The target is a bacterial PhnB-like domain-containing protein.

Target sequence: MTIEFEVEGQKFTALNGGPQFKFTESISFVVNCGTQEEVDYFWDKLTADGGQESQCGWLKDKFGLSWQIVPTVLIDMLHDKDSRKSEHVMQAMLQMQKIDIKKLKAAYAGK

Starting binder sequence: LPQIDMVVVDEDGDVLTGPAKIELRPDGSIRITADLEKDDTVYPFTIEIVDGEVTVTVEEIPLH

Folding the sequences together gives this model.
Amino acid sequence: MTIEFEVEGQKFTALNGGPQFKFTESISFVVNCGTQEEVDYFWDKLTADGGQESQCGWLKDKFGLSWQIVPTVLIDMLHDKDSRKSEHVMQAMLQMQKIDIKKLKAAYAGK
Amino acid sequence: LPQIDMVVVDEDGDVLTGPAKIELRPDGSIRITADLEKDDTVYPFTIEIVDGEVTVTVEEIPLH
Repeated sequence: MTIEFEVEGQKFTALNGGPQFKFTESISFVVNCGTQEEVDYFWDKLTADGGQESQCGWLKDKFGLSWQIVPTVLIDMLHDKDSRKSEHVMQAMLQMQKIDIKKLKAAYAGK
Repeated sequence: LPQIDMVVVDEDGDVLTGPAKIELRPDGSIRITADLEKDDTVYPFTIEIVDGEVTVTVEEIPLH
């Protein structure tokens, strides 16, 4: 059984998708990067040739697939027990497109 | 190689996530797979990109 649907302007075909699975879903990919070099690499590669940068580490590639390029240190900082530090990191992230680890660390430290 | 997760938000607003496997195939196509679980059911998601066309295949496999 083949089911076709569209999410975020993308056409989808579902083969053997089961009769009870609902297809109004948002589909995205998270790239968990360990370094700024990895963040820069995937950001540049995935936005190339007609991709679009978005906010807070989000982008759409040239095929219209949604990605979030996330440094793992961001996750640790957002889960910090000190809510002031995690709030500072959150506010810094909200000002970014591509995530800048140095700026996250500065916000974490109260700068 | 960093770990990539596929994230799907279904019609009920539930978030399904799981590690994605990405394969660049010899014909230049890209295949991305992830086994996403909800309740007692596994949903193997396959995304294929062939000549710029994106196709999503979803199966339903009971865990019992």

Every structure and binding effect described here is a computed prediction, not a measurement.

## Step 1: D5E/M6L

What does D5E/M6L do in the binder's first strand? It is predicted to destabilize the complex, so the starting design remains the template, the design on which the next step builds. L6 lies against target F29 as M6 does, and E5 keeps the backbone pairing with target V30. However, the hydrogen bond from D5 to target N32 disappears, perhaps because glutamate is too long to make it.

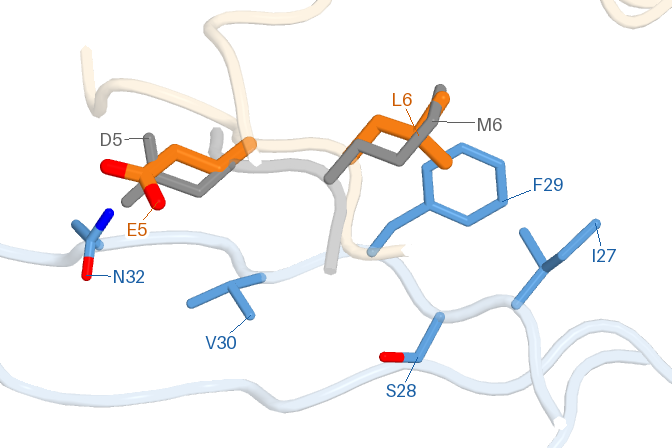
D5E/M6L near target F29, V30 and N32, with old side chains gray, new ones orange and target residues blue. Here and below, any dashes link polar atoms that lie close in one sampled model; only those that persist from model to model count as bonds in the text.

## Step 2: E60A

How does E60A, in the binder's sixth strand, fare? It matches the template in silico and is not kept. E60 only grazes target G18 and P19, while alanine has no lasting contact. Binder V58 also loses touch with target F21, at no evident cost.

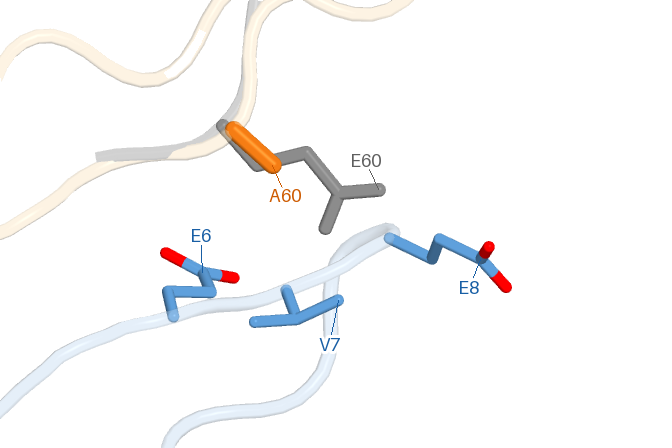
E60A with target E6, V7 and E8, the old binder overlaid on the new pose.

## Step 3: V8P

What follows from V8P in the first strand? The variant underperforms badly in silico and is dropped. V8 rests against target I27, between binder residues that pair with the target's backbone, but the variant cannot be placed reliably. Proline lacks an amide hydrogen and restricts the backbone, so it probably distorts this strand.

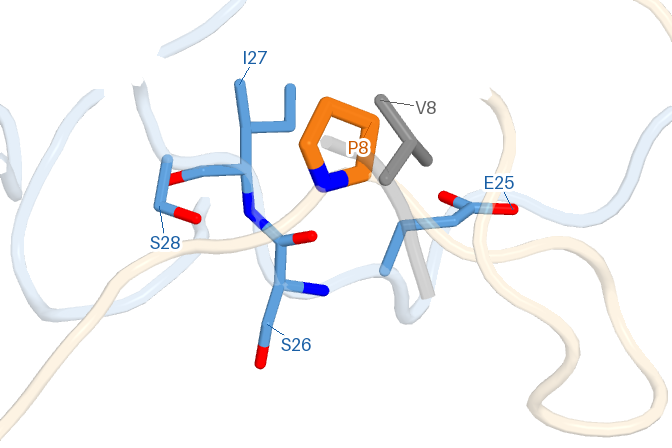
V8P near target E25 to S28, the variant overlaid on the earlier pose.

## Step 4: P2I

What about P2I, in the binder's N-terminal loop? It is predicted to destabilize the complex severely, and the template stands. P2 nestles against target V31 and F42, whereas the isoleucine variant has no dependable binding position. Both residues are nonpolar, so proline's compact shape or rigidity may be what counts.

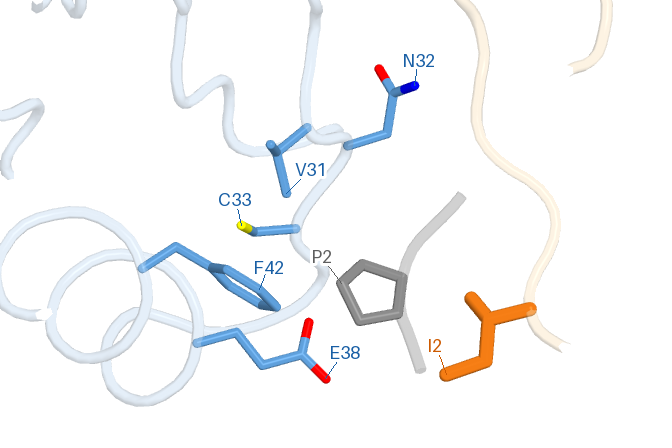
P2I near target V31, E38 and F42, the variant overlaid on the earlier pose.

## Step 5: L1P/Q3H/D10T

How does L1P/Q3H/D10T compare? Predicted stability is essentially unchanged, and none of the substitutions is kept. H3 preserves the hydrogen bonds of Q3 to target N32, as expected for bonds made by the binder's backbone. P1 gives up a faint contact with target F42. T10 settles against target F21 and E25, where D10 only brushes E25, but binder E11 loses target K22.

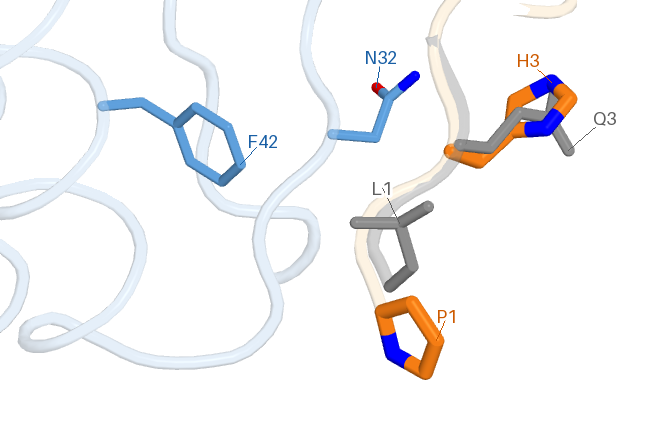
L1P and Q3H with target N32 and F42.

## Step 6: M6L/E59G

What happens with M6L/E59G? The pair performs on a par with the template in silico and is set aside. L6 again covers target F29. G59 sheds the glutamate's light contacts with target L15 and N16, while binder E11 gains contact and a backbone hydrogen bond with target Q20. Leucine's apparent tolerance here points to D5E as the likelier problem in step 1.

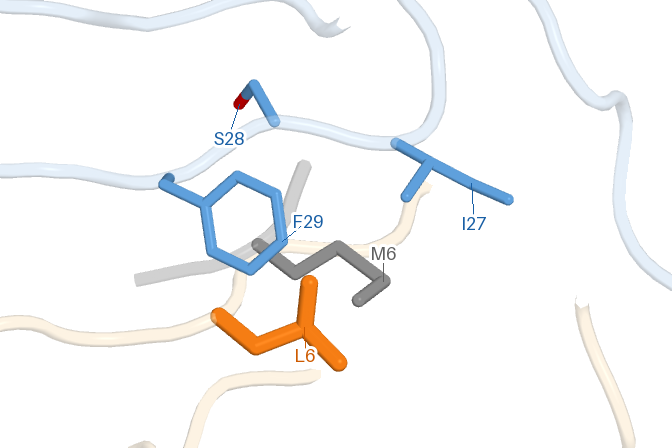
M6L beside target I27, S28 and F29.

## Step 7: T17R/I47V

What is the effect of T17R/I47V, in the second and fifth strands? It is predicted to stabilize the complex and becomes the template. T17 has no regular partner, but the longer arginine just reaches target V30 and N32. V47 keeps isoleucine's nonpolar contact with target F29 using a smaller side chain. Either substitution, or both, could be responsible.

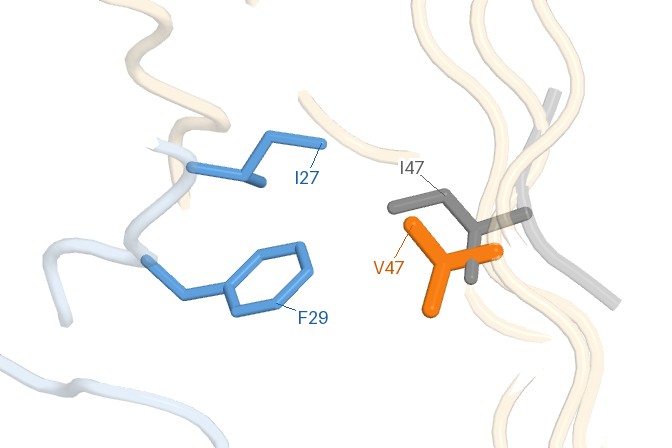
I47V beside target I27 and F29.

## Step 8: V15I

Does V15I, in the second strand, make a difference? The predicted effect is neutral, so V15 stays. Neither side chain consistently meets the target, leaving the extra carbon little to do at the interface.

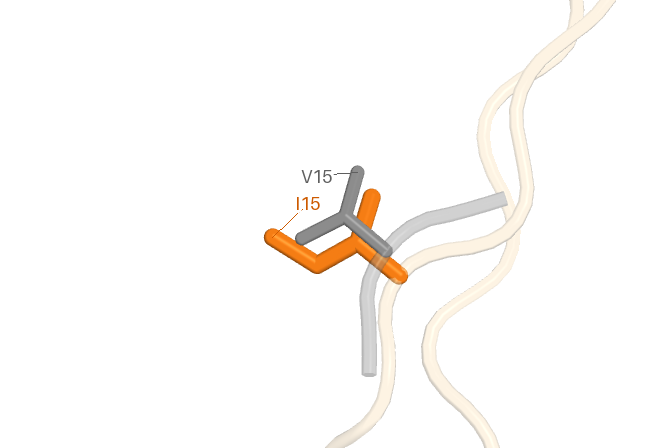
V15I, with no target residue close enough to draw.

## Step 9: P44V

What comes of P44V in the fifth strand? It outperforms the template in silico and is carried forward. Contacts do not explain this, since neither residue engages the target. Valine suits a β-strand much better than proline does, so it may steady the binder's own sheet.

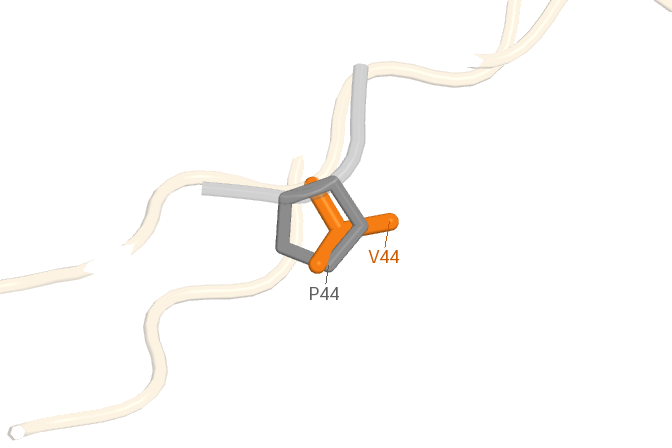
P44V, with no target residue within drawing range.

## Step 10: L24E

How does the complex respond to L24E in the binder's third strand? The substitution is predicted to stabilize it and joins the template. Neither leucine nor glutamate has a persistent target contact. If this position faces solvent, a charged side chain could suit it better, but that is conjecture.

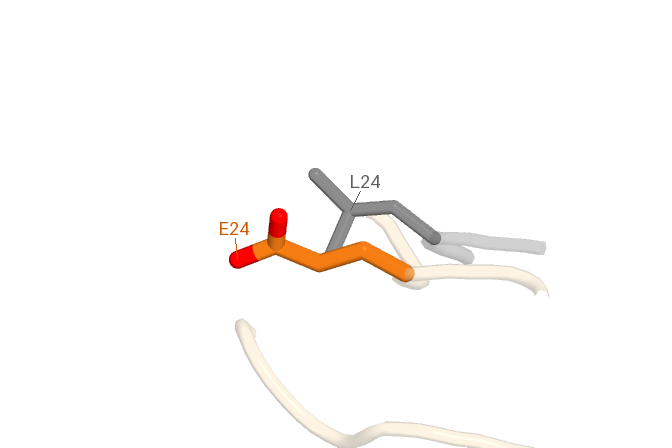
L24E, with no target residue near enough to show.

## Step 11: V15I

What does V15I do now that the template carries V44 and E24? It ties with the template in silico and is again left out. As before, neither valine nor isoleucine holds a contact with the target.

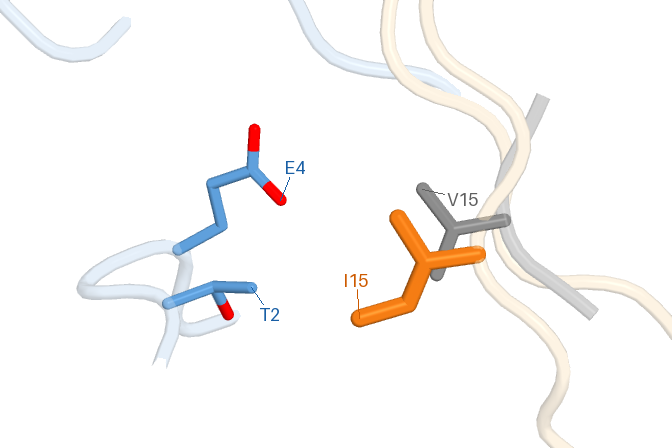
V15I with target T2 and E4.

## Step 12: G18A/D39N

Does G18A/D39N alter the picture? No appreciable change in stability is predicted, and the template is retained. The pair adds a methyl group to the second strand and removes a charge from a loop, but neither site engages the target before or after.

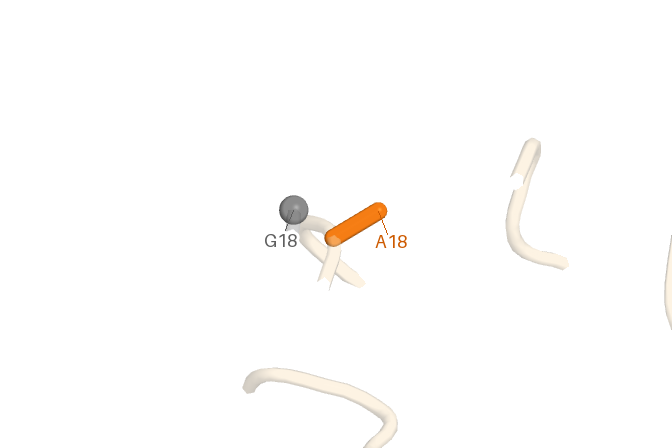
G18A, with no target residue close enough to draw.

## Step 13: V7H/Y43M/T57F

How does V7H/Y43M/T57F perform? It underperforms in silico and is discarded. H7 keeps the backbone pairing with target S28 and adds contact with target V30, and F57 skims target A14, where T57 has no steady partner in this template. M43 loses the tyrosine's contact with target F21, and the binder shifts. Losing that aromatic pairing may hurt, but the substitutions' effects cannot be separated.

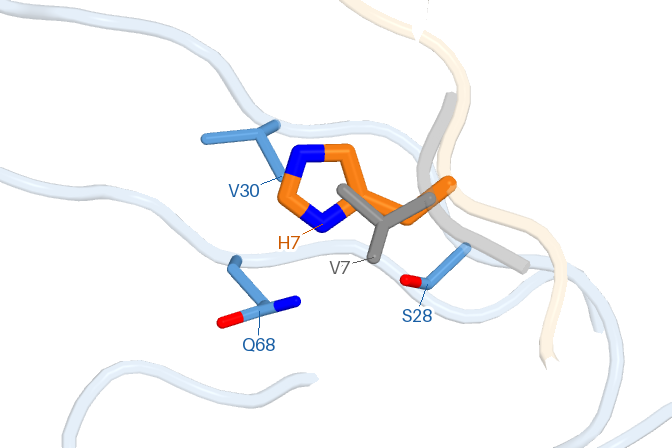
V7H beside target S28, V30 and Q68.

## Step 14: D39N

What does D39N do alone? It leaves predicted stability about where it is and is not adopted. Neither the acid nor the amide at this loop position makes a lasting target contact, which agrees with step 12.

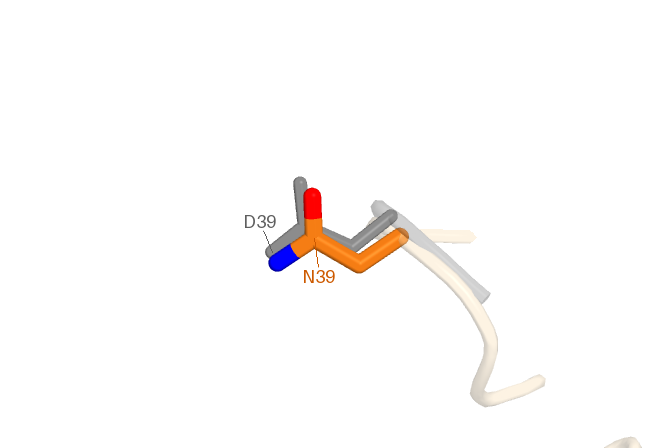
D39N, with no target residue within drawing range.

## Step 15: P2L/V7L

Where does P2L/V7L leave the design? The pair is predicted to destabilize the complex and is rejected. L2 still meets target F42 but loses target V31, which fits the preference for proline suggested by step 4. L7 retains the backbone pairing with target S28 and reaches target V30. Both larger residues tried at position 7 occur in weaker predicted complexes, though always alongside other substitutions.

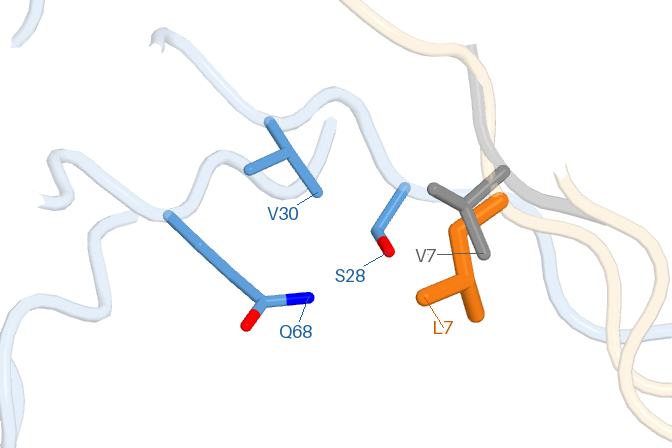
V7L beside target S28, V30 and Q68.

## Step 16: V9L/E60G

What results from V9L/E60G? The variant runs level with the template in silico and is not kept. L9 maintains valine's backbone hydrogen bonding to target S26, which needs no particular side chain. G60 swaps glancing contacts with target G17, G18, Q20 and F21 for equally faint ones with target L15 and N16.

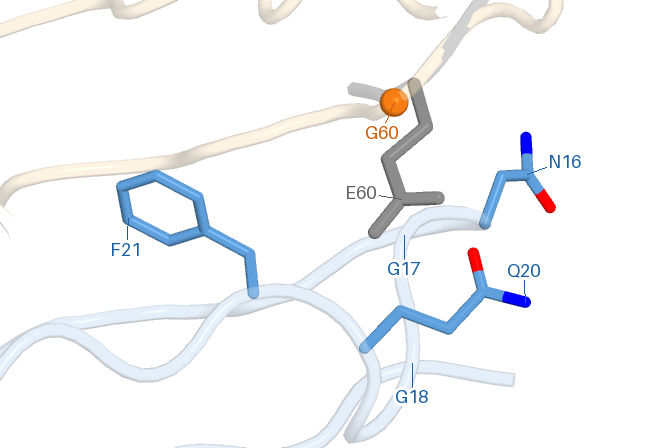
E60G near target N16, G17, G18, Q20 and F21.

## Step 17: E53D

Does E53D, in the sixth strand, matter? It is predicted neither to stabilize nor to destabilize the complex, so E53 remains. The side chain shortens but keeps its charge, and neither version has a consistent target partner.

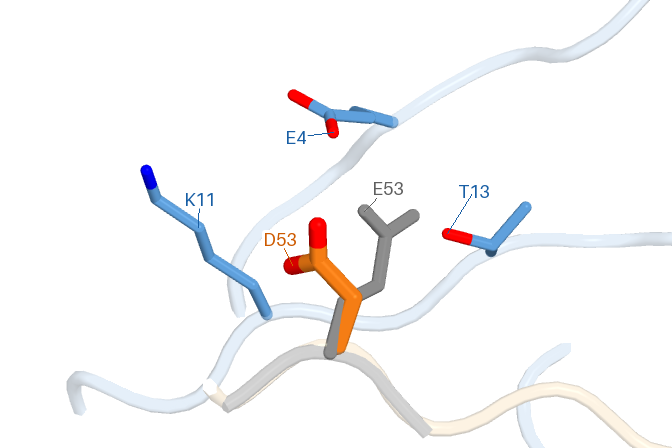
E53D with target E4, K11 and T13, the old binder overlaid on the new pose.

## Step 18: L1G/G18A/F45H

What does L1G/G18A/F45H bring about? It outperforms the template in silico, and all its substitutions are carried forward. Positions 1 and 18 lack steady target contacts before and after. F45 lies against target F21, F23 and I27, whereas the polar ring of H45 forms a hydrogen bond to target E25. The binder repositions, with its R17 gaining a hydrogen bond to target N32 and its V8 leaving target I27. These new polar links plausibly help, although F45H is not tested alone.

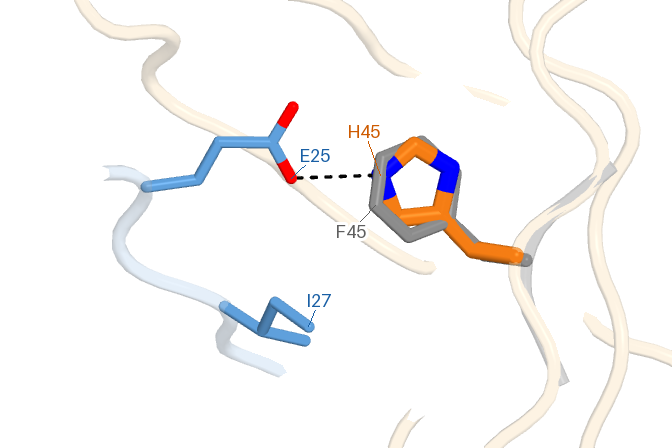
F45H near target E25 and I27, the old binder overlaid on the new pose.

## Step 19: I32T

How does I32T, in the fourth strand, turn out? Its predicted stability is comparable to the template's, and it is not retained. The smaller, more polar threonine still touches target F29. As the pose adjusts, binder V47 meets target F29 and binder V56 meets target F12, possibly making up for the lost bulk.

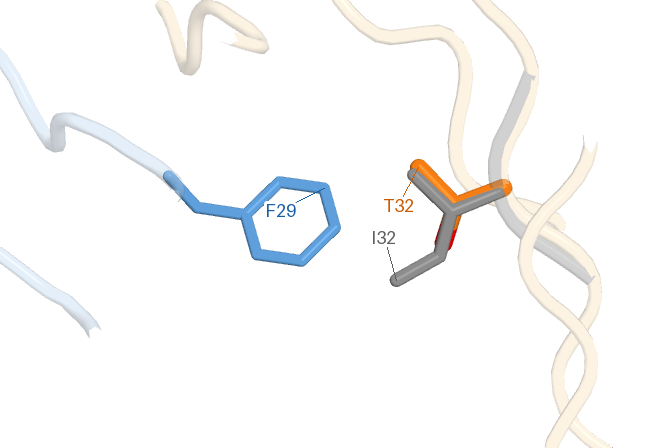
I32T beside target F29, the old binder overlaid on the new pose.

## What this target wants

The best design comes from step 18 and carries L1G/T17R/G18A/L24E/P44V/F45H/I47V. It far outperforms the starting binder in silico, and its interface is predicted with confidence.

Final binder sequence: GPQIDMVVVDEDGDVLRAPAKIEERPDGSIRITADLEKDDTVYVHTVEIVDGEVTVTVEEIPLH

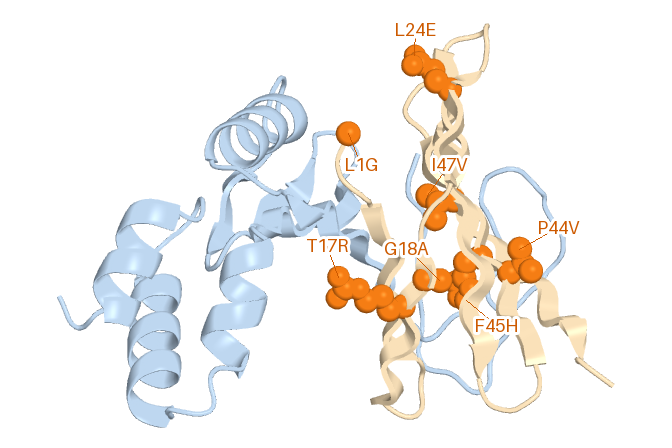
The final complex, with the target pale blue, the binder pale orange and side chains that differ from the start as orange spheres.

The predictions favor a binder that extends the target's β-sheet, with binder Q3, D5, V7 and V9 pairing through their backbones with target N32, V30, S28 and S26. Positions 3 and 9 appear to tolerate other side chains, while aspartate seems preferable at 5 and valine is the safest choice at 7.

Nonpolar side chains cover the target's hydrophobic surface. Binder P2 meets target V31 and F42, I4 meets target V31 and W67, and M6 and I32 meet target F29, although leucine at 6 and threonine at 32 also appear acceptable. Binder I49 and V54 lie by target L65, and V56 by target F5 and I27.

The favored design adds polar links from binder R17 to target N32 and from binder H45 to target E25, each introduced together with other substitutions. Away from the target, the predictions favor valine at binder position 44 and glutamate at 24. Above all, they argue against replacing P2 with a larger aliphatic residue or putting proline at position 8 of the pairing strand.